# Mutating an antibody Fv against UPF0102 protein EBY57_06105

The target was UPF0102 protein EBY57_06105 from Actinomycetota.

Target sequence: MADSYRRGVLAERRVALNYQRCGFVVLERNWRCRAGELDLIVARDSTLVIVEVKWRRSAHFGGPAAAVTETKQSRMRAATAIWLAEHPEWSQRDDVAMRFDVAAVTGGEINILESAF

Starting Fv, numbered sequentially along each chain: VH: EVQLVESGGALVQPGRSLRLSCAASGFTGGDIYSHWVRQAPGKGLEWVSGISDDGSLTGYADSVKGRFTISRDNAKNSLYLQVNSLRAEDTALYYCVKEEFSPDDDTGEYHFSGYWGQGTLVTVSS VL: DIVMTQFPLSLPVTPGEPASISCRSSQSVMLGDLANLLDWYLQKPGQSPQLLIYLASTRASGVPDRFSGSGSGTDFTLKISRVEAEDVGVYYCMQLVTGDTFGQGTRLEIK

Here is the predicted structure of the unmutated complex.
Amino acid sequence: MADSYRRGVLAERRVALNYQRCGFVVLERNWRCRAGELDLIVARDSTLVIVEVKWRRSAHFGGPAAAVTETKQSRMRAATAIWLAEHPEWSQRDDVAMRFDVAAVTGGEINILESAF
Amino acid sequence: EVQLVESGGALVQPGRSLRLSCAASGFTGGDIYSHWVRQAPGKGLEWVSGISDDGSLTGYADSVKGRFTISRDNAKNSLYLQVNSLRAEDTALYYCVKEEFSPDDDTGEYHFSGYWGQGTLVTVSS
Amino acid sequence: DIVMTQFPLSLPVTPGEPASISCRSSQSVMLGDLANLLDWYLQKPGQSPQLLIYLASTRASGVPDRFSGSGSGTDFTLKISRVEAEDVGVYYCMQLVTGDTFGQGTRLEIK
Repeated sequence: MADSYRRGVLAERRVALNYQRCGFVVLERNWRCRAGELDLIVARDSTLVIVEVKWRRSAHFGGPAAAVTETKQSRMRAATAIWLAEHPEWSQRDDVAMRFDVAAVTGGEINILESAF
Repeated sequence: EVQLVESGGALVQPGRSLRLSCAASGFTGGDIYSHWVRQAPGKGLEWVSGISDDGSLTGYADSVKGRFTISRDNAKNSLYLQVNSLRAEDTALYYCVKEEFSPDDDTGEYHFSGYWGQGTLVTVSS
Repeated sequence: DIVMTQFPLSLPVTPGEPASISCRSSQSVMLGDLANLLDWYLQKPGQSPQLLIYLASTRASGVPDRFSGSGSGTDFTLKISRVEAEDVGVYYCMQLVTGDTFGQGTRLEIK
């Protein structure tokens, strides 16, 4: 079993719990579409958050929160558009605040960059 | 090798029903959406119906709502279309379409593919 | 429903020359300022359709670099930089915002 896969699953679980402790509910985990995969979609009241979870081996010495490439950002926006097309209960609301967060997980530390892009 | 094999098309009289089937094999990636798309002889493409990978979301073209029902059986890797109250305008070659993605192990990027079968012909004639 | 209109409906091209096919939607297919939900398909003679471009500009796997897609909102273009004999067929655009609808098709022919 690949060690990086297992650590990625654990990282996503920890990040999900972090948002839940802040009052968010998890709407999607590892949601897939033609544009790719969204790690987490969480919501609280009228706030919708799409979260990219970046797990890194400590071989890079816990560098800054990992940047999401322009290509990945574009893919995440496209995947979110597809999700919204399938969920009119969200896409038809006028009061939704949407953001894209990056959760960087290095070892046992979680760093959330809200509205990272 | 990816294969999609449709079956169930026939020549029938108006008002009759058919069940179209699509058996999938050779897929190694993650399933996304599956669709039925039809093409009347000498005409363009018309989307008929779609279903999500777990069956929780379905959609239908206005021309078939209430008459057609899409379903899937993931244990059998099969997609179905129940076509009821057939009309002359339903005459078409019916394609099974499956969408798949596979993550790239090296980069974490995705490879999206849409696979189409050869189609099964439904002819509605009195 | 979103109506997809293609033009031209017939496009004769000399091999080696560029080709351009337009698709217009009756409503924006740019959902939420996030992405354009638009596909391009090619159906070669006697074959099933194949996906060329998705999300308006992303080439599907195995599609040659001579194919490119552009546009946003309601107006979209598929370009072939240098037409080859194997490119003949009918090109369709399709929107995925609501009810997944195809354009009427553009037949590309060698003149």

All structures and binding effects described here were computed, not measured.

## Light-chain G32F

Light-chain G32, in CDR-L1, made no steady target contact. Relative to the starting design, G32F made the predicted interaction much stronger. The ring packed against target L84 and S91, probably burying helix surface that glycine had left uncovered. Although heavy-chain Y110 lost a hydrogen bond to target E37, this variant became the parent.

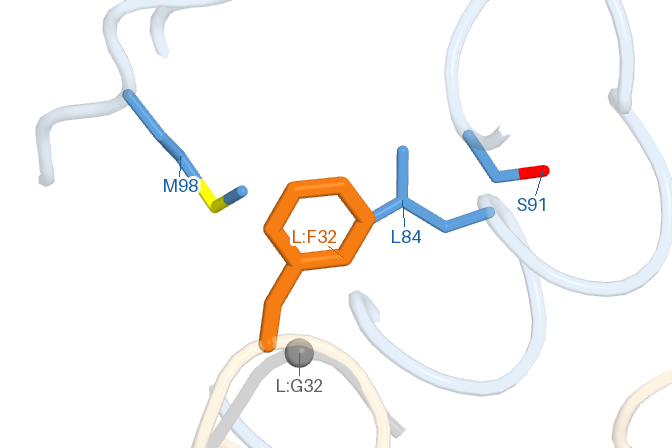
Light-chain G32F beside target L84, S91 and M98, with the old side chain gray, the new one orange and target residues blue. Throughout, dashed lines are the polar contacts of just the one model drawn; the text counts only contacts that most of the models share.

## Heavy-chain E99D and F112L

Both CDR-H3 residues engaged target R34, E99 through a salt bridge and F112 through packing. With E99D and F112L in the binder, predicted affinity fell sharply. The smaller replacements only grazed R34, and the binder shifted, suggesting that neither reached far enough.

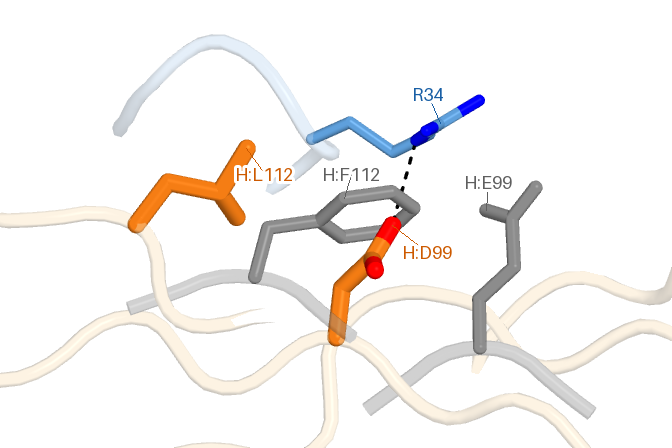
Heavy-chain E99D and F112L near target R34.

## Heavy-chain Y110M with light-chain F32M and L34Q

Heavy-chain Y110 hydrogen-bonded to the backbone of target C33 and G36. Light-chain F32 touched target L84 and S91, while L34 nestled among target R77, T80, A81, M98 and F100. When the three mutations were modeled, the complex was destabilized. M110 had no steady contact, M32 touched A81 and L84, and Q34 kept only R77 and A81. Glutamine probably suited this largely hydrophobic pocket poorly, though its effect was not isolated.

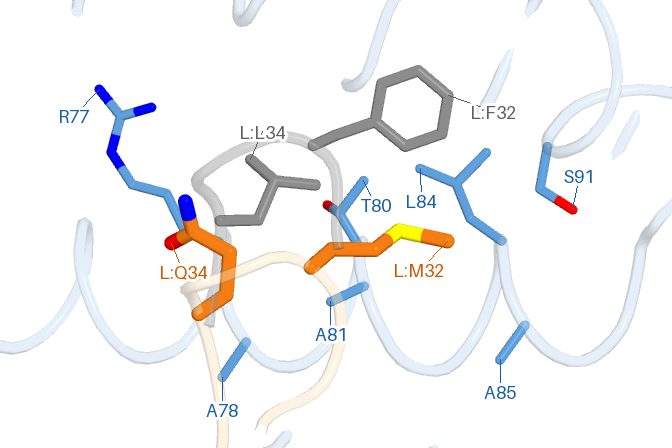
Light-chain L34Q and F32M near target R77, T80, A81, L84 and S91.

## Heavy-chain I32F

Heavy-chain I32, in CDR-H1, rested against target C33. Introduced alone, I32F severely impaired predicted binding. The complex could not be modeled reliably, so crowding by the larger ring is only a guess.

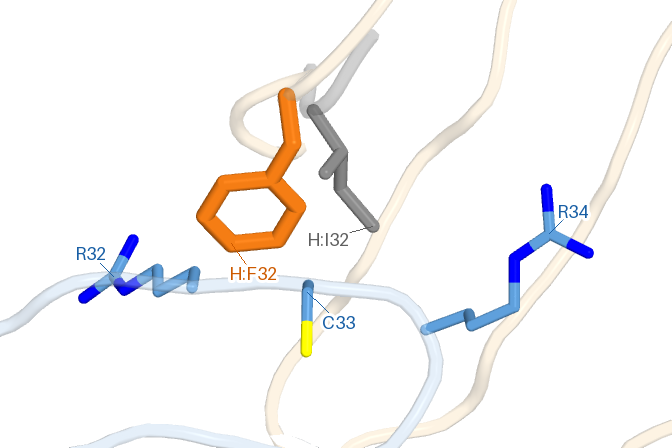
Heavy-chain I32F, overlaid on the parent's pose, near target R32, C33 and R34.

## Heavy-chain L57R and F101S

L57, in CDR-H2, lay against target E86, and F101, in CDR-H3, against target R32. Relative to the parent, L57R with F101S made the predicted interaction stronger. R57 packed on target H87 and formed a salt bridge with E89. S101 scarcely reached target R32, which heavy-chain I32 now contacted. A positive charge plausibly suited this acidic helix end, but neither mutation was tested alone. Both were carried forward.

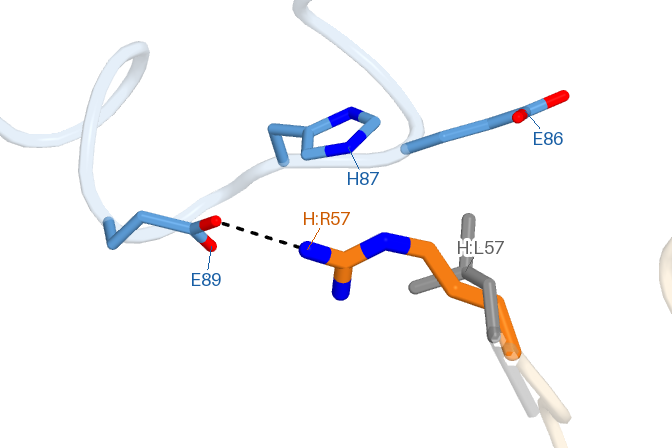
Heavy-chain L57R near target E86, H87 and E89.

## Heavy-chain Y110F and light-chain L34V

In this parent, heavy-chain Y110 hydrogen-bonded to target E37, and light-chain L34 filled its pocket. With Y110F and L34V, predicted affinity fell. The binder moved, and F110, lacking the hydroxyl, settled against target R34, A35 and G36. V34 merely brushed target R77 and A81, probably too short for the pocket. A new salt bridge from heavy-chain R57 to target E86 did not compensate.

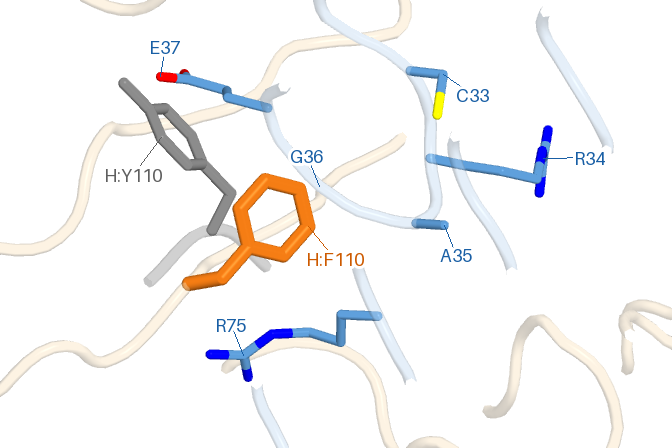
Heavy-chain Y110F near target R34, A35, G36 and E37.

## Heavy-chain R57Y and light-chain F32D

Heavy-chain R57 engaged target H87 and E89, while light-chain F32 covered target L84, S91 and M98. Modeling R57Y with F32D destabilized the complex. Y57 touched E86 but made no salt bridge, and D32 retained only L84. Losing the charge pair and placing a carboxylate on hydrophobic surface could each have contributed.

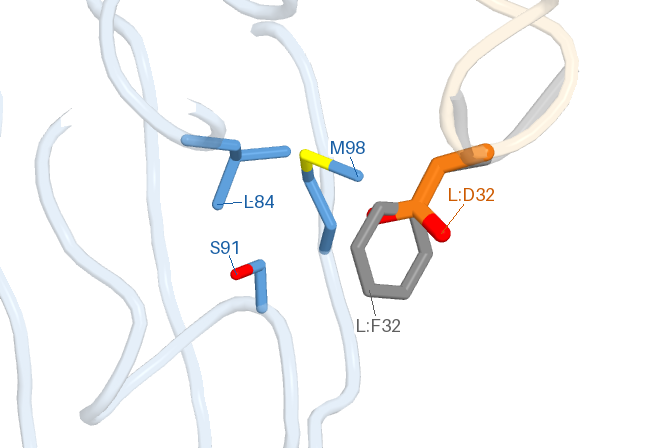
Light-chain F32D near target L84, S91 and M98.

## Light-chain L34P and L37F

L34 occupied the pocket between the target's helix and strand, and L37 packed on target A81 and I82. Together, L34P and L37F greatly impaired predicted binding, and no dependable binding mode emerged. Proline may have distorted CDR-L1, or phenylalanine may have been too bulky against the helix.

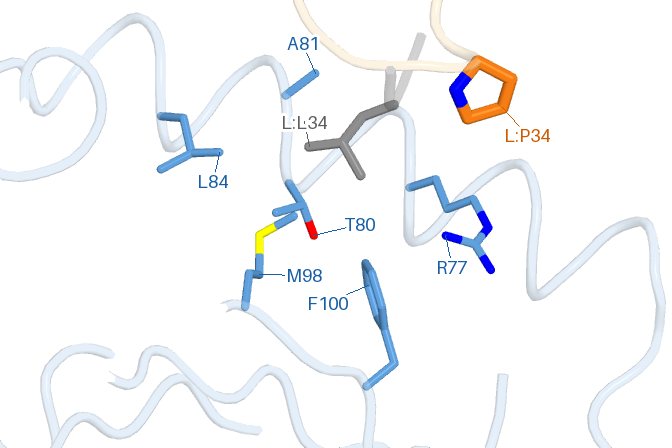
Light-chain L34P near target R77, T80, A81, M98 and F100.

## Light-chain L34I

This variant swapped the pocket leucine, which reached target R77, T80, A81, M98 and F100, for its isomer. Relative to the parent, L34I made the predicted interaction much weaker. Isoleucine kept only A81 and M98, and the binder shifted. With size and hydrophobicity essentially unchanged, shape was the likely cause, since isoleucine branches closer to the backbone.

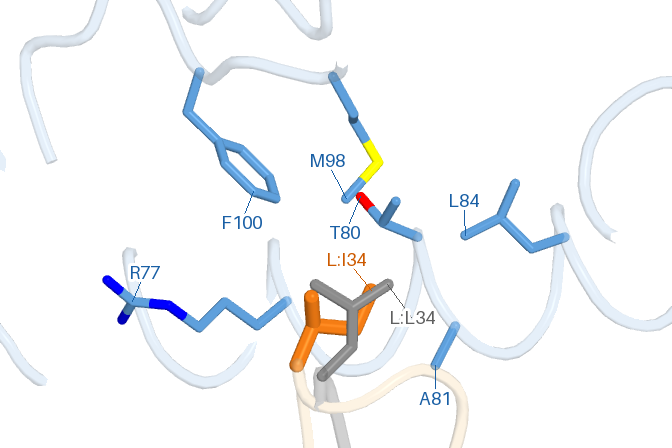
Light-chain L34I near target R77, T80, A81, M98 and F100.

## Heavy-chain Y33R, G108D and Y110L

Y33, in CDR-H1, grazed target E86. In CDR-H3, G108 had no steady contact and Y110 hydrogen-bonded to target E37. With all three mutations, predicted affinity rose. R33 formed a salt bridge with E86, D108 made no steady contact, and L110 gave up the hydrogen bond and packed on target G36. The new charge pair was the most plausible contributor, though it was not isolated. This variant became the parent.

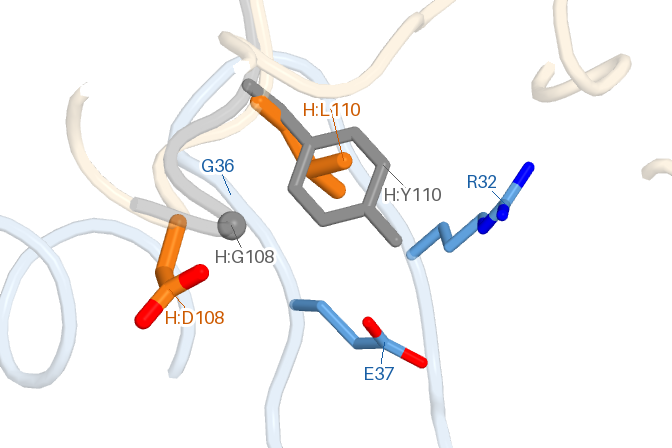
Heavy-chain Y110L and G108D near target R32, G36 and E37.

## Light-chain L37V

Light-chain L37 lay against target A81 and I82. When L37V was modeled, the complex was strongly destabilized. Valine made no steady target contact, apparently too short to reach the helix.

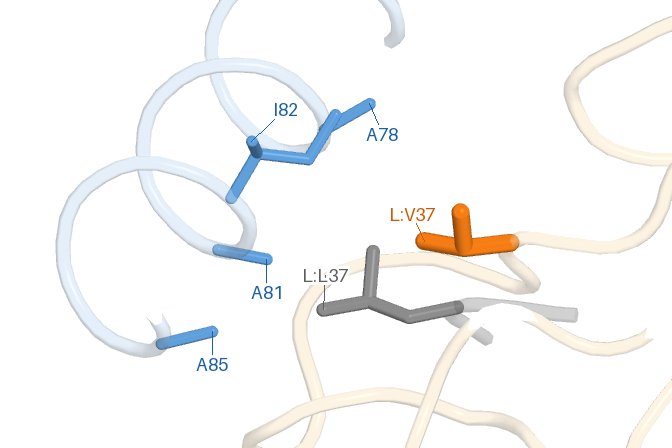
Light-chain L37V near target A78, A81, I82 and A85.

## Light-chain L37K

This variant changed the same leucine, the partner of target A81 and I82, to lysine. L37K severely impaired predicted binding and left the binder's placement uncertain. Lysine had the length, but its charge was presumably costly to bury against a nonpolar surface.

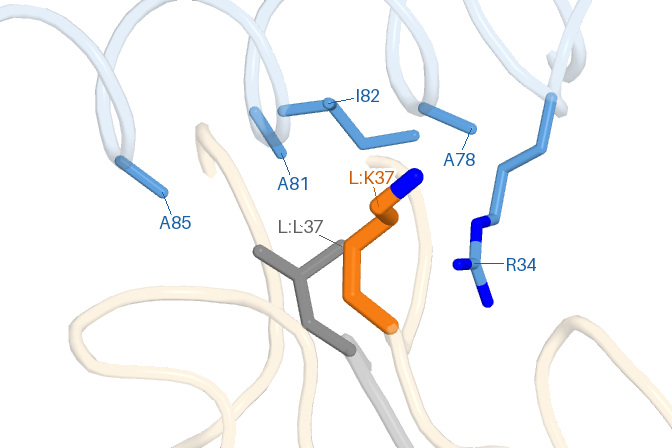
Light-chain L37K, overlaid on the parent's pose, near target R34, A81 and I82.

## Light-chain F32P and Y54R

F32 covered target L84, S91 and M98, and the framework residue Y54 packed on target R34. Relative to the parent, F32P with Y54R made the predicted interaction much weaker. P32 lost steady contact, and light-chain L31 and L37 each lost a helix contact. R54 still touched target R34, and heavy-chain R33 now lay close to it too. Both loop distortion and charge repulsion were plausible.

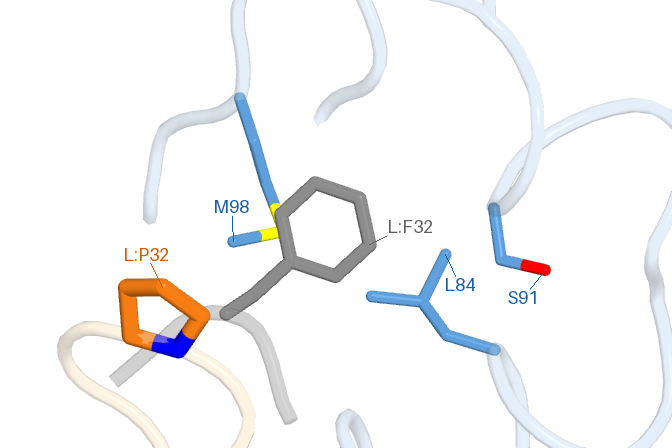
Light-chain F32P near target L84, S91 and M98.

## Heavy-chain G30L with light-chain A35F and L37I

Heavy-chain G30 skimmed target R32, light-chain A35 sat against target A78, and light-chain L37 met target A81 and I82. With these three mutations, predicted affinity dropped steeply. No trustworthy structure resulted, leaving the cause open, although an alanine-to-alanine contact probably left little room for a ring.

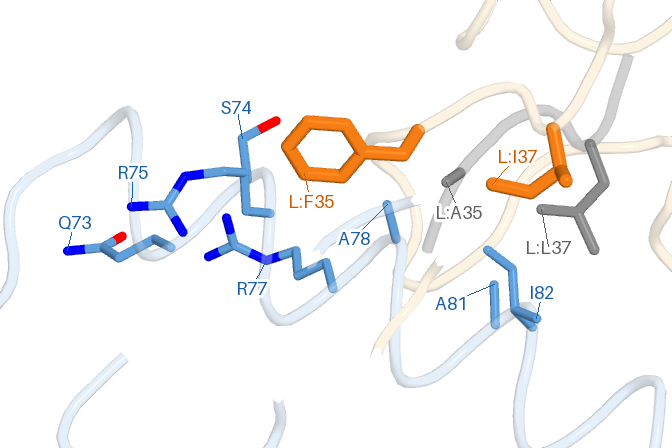
Light-chain L37I and A35F, overlaid on the parent's pose, near target R77, A78, A81 and I82.

## Heavy-chain E99P and light-chain L34I

Heavy-chain E99 formed its salt bridge with target R34, and light-chain L34 filled the pocket. Modeling E99P with L34I greatly destabilized the complex, and no reliable pose was found. L34I had already been unfavorable alone in an earlier parent, and proline probably added to that by removing the charge and constraining CDR-H3.

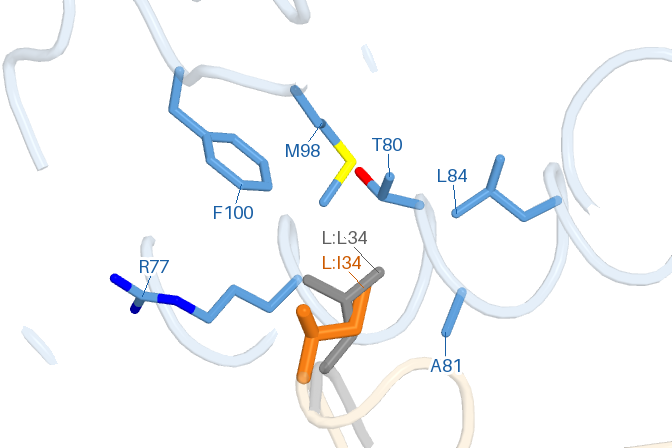
Light-chain L34I near target R77, T80, A81, M98 and F100.

## Heavy-chain E99N with light-chain A35G and L96V

Heavy-chain E99 paired with target R34, light-chain A35 touched target A78, and light-chain L96, in CDR-L3, grazed target R34 and A85. Introduced together, the mutations severely impaired predicted binding. N99 and G35 made no steady contact, and light-chain L31 lost target A81. V96 stayed as peripheral as leucine, so the missing salt bridge and methyl contact were the likelier causes.

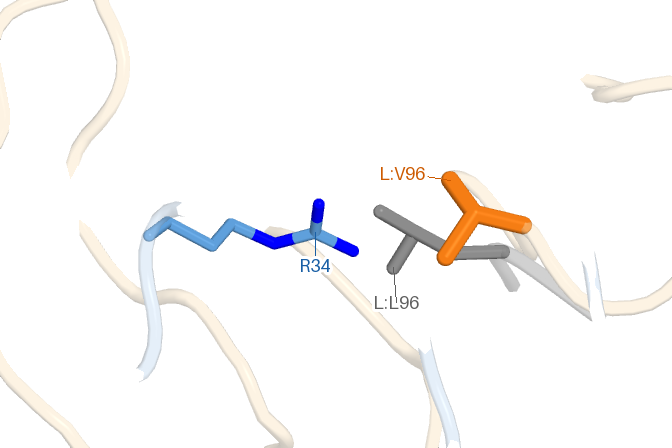
Light-chain L96V near target R34.

## The final design

The best design carried light-chain G32F and heavy-chain Y33R, L57R, F101S, G108D and Y110L. It was predicted to bind far better than the starting Fv, with a confidently modeled interface.

Final sequence: VH: EVQLVESGGALVQPGRSLRLSCAASGFTGGDIRSHWVRQAPGKGLEWVSGISDDGSRTGYADSVKGRFTISRDNAKNSLYLQVNSLRAEDTALYYCVKEESSPDDDTDELHFSGYWGQGTLVTVSS VL: DIVMTQFPLSLPVTPGEPASISCRSSQSVMLFDLANLLDWYLQKPGQSPQLLIYLASTRASGVPDRFSGSGSGTDFTLKISRVEAEDVGVYYCMQLVTGDTFGQGTRLEIK

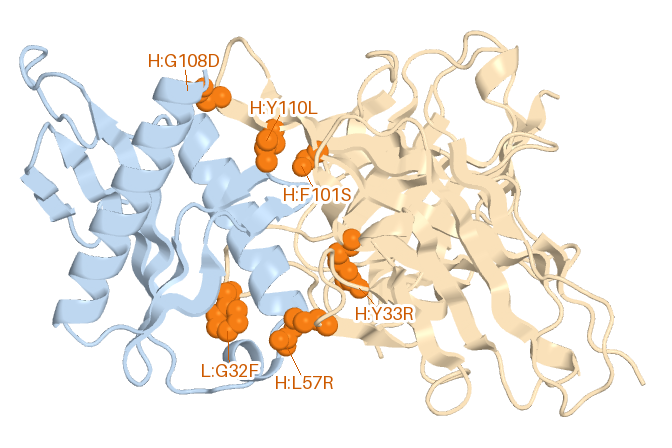
The final complex, with the target pale blue, the binder pale orange and side chains that differ from the start as orange spheres.

## What this target wants from a binder

The predictions favored closely fitted hydrophobic side chains from CDR-L1 along the target's helix. Light-chain L34 filled the pocket bounded by target R77, T80, A81, M98 and F100, and light-chain L37 covered target A81 and I82. Both appeared to need leucine, as even L34I or L37V alone was strongly disfavored. Light-chain L31 and A35 completed that surface, and phenylalanine at light-chain 32, over target L84, gave the one gain attributable to a single mutation.

Around this core, the predictions favored complementary charges. Target R34 formed salt bridges with heavy-chain E99 and light-chain D39 and packed against heavy-chain F112 and light-chain Y54. Every variant replacing that glutamate fared much worse, though each carried other mutations. Target E86 and E89 paired with arginines at heavy-chain 33 and 57, and target R75 with heavy-chain E109. Heavy-chain 101 and 110 could give up their aromatic rings within improved variants.

The predictions argued against a ring at heavy-chain 32 and against shorter, beta-branched or polar replacements for light-chain L34 and L37. On the weaker evidence of combined mutations, they also disfavored proline in these loops and added positive charge beside target R34.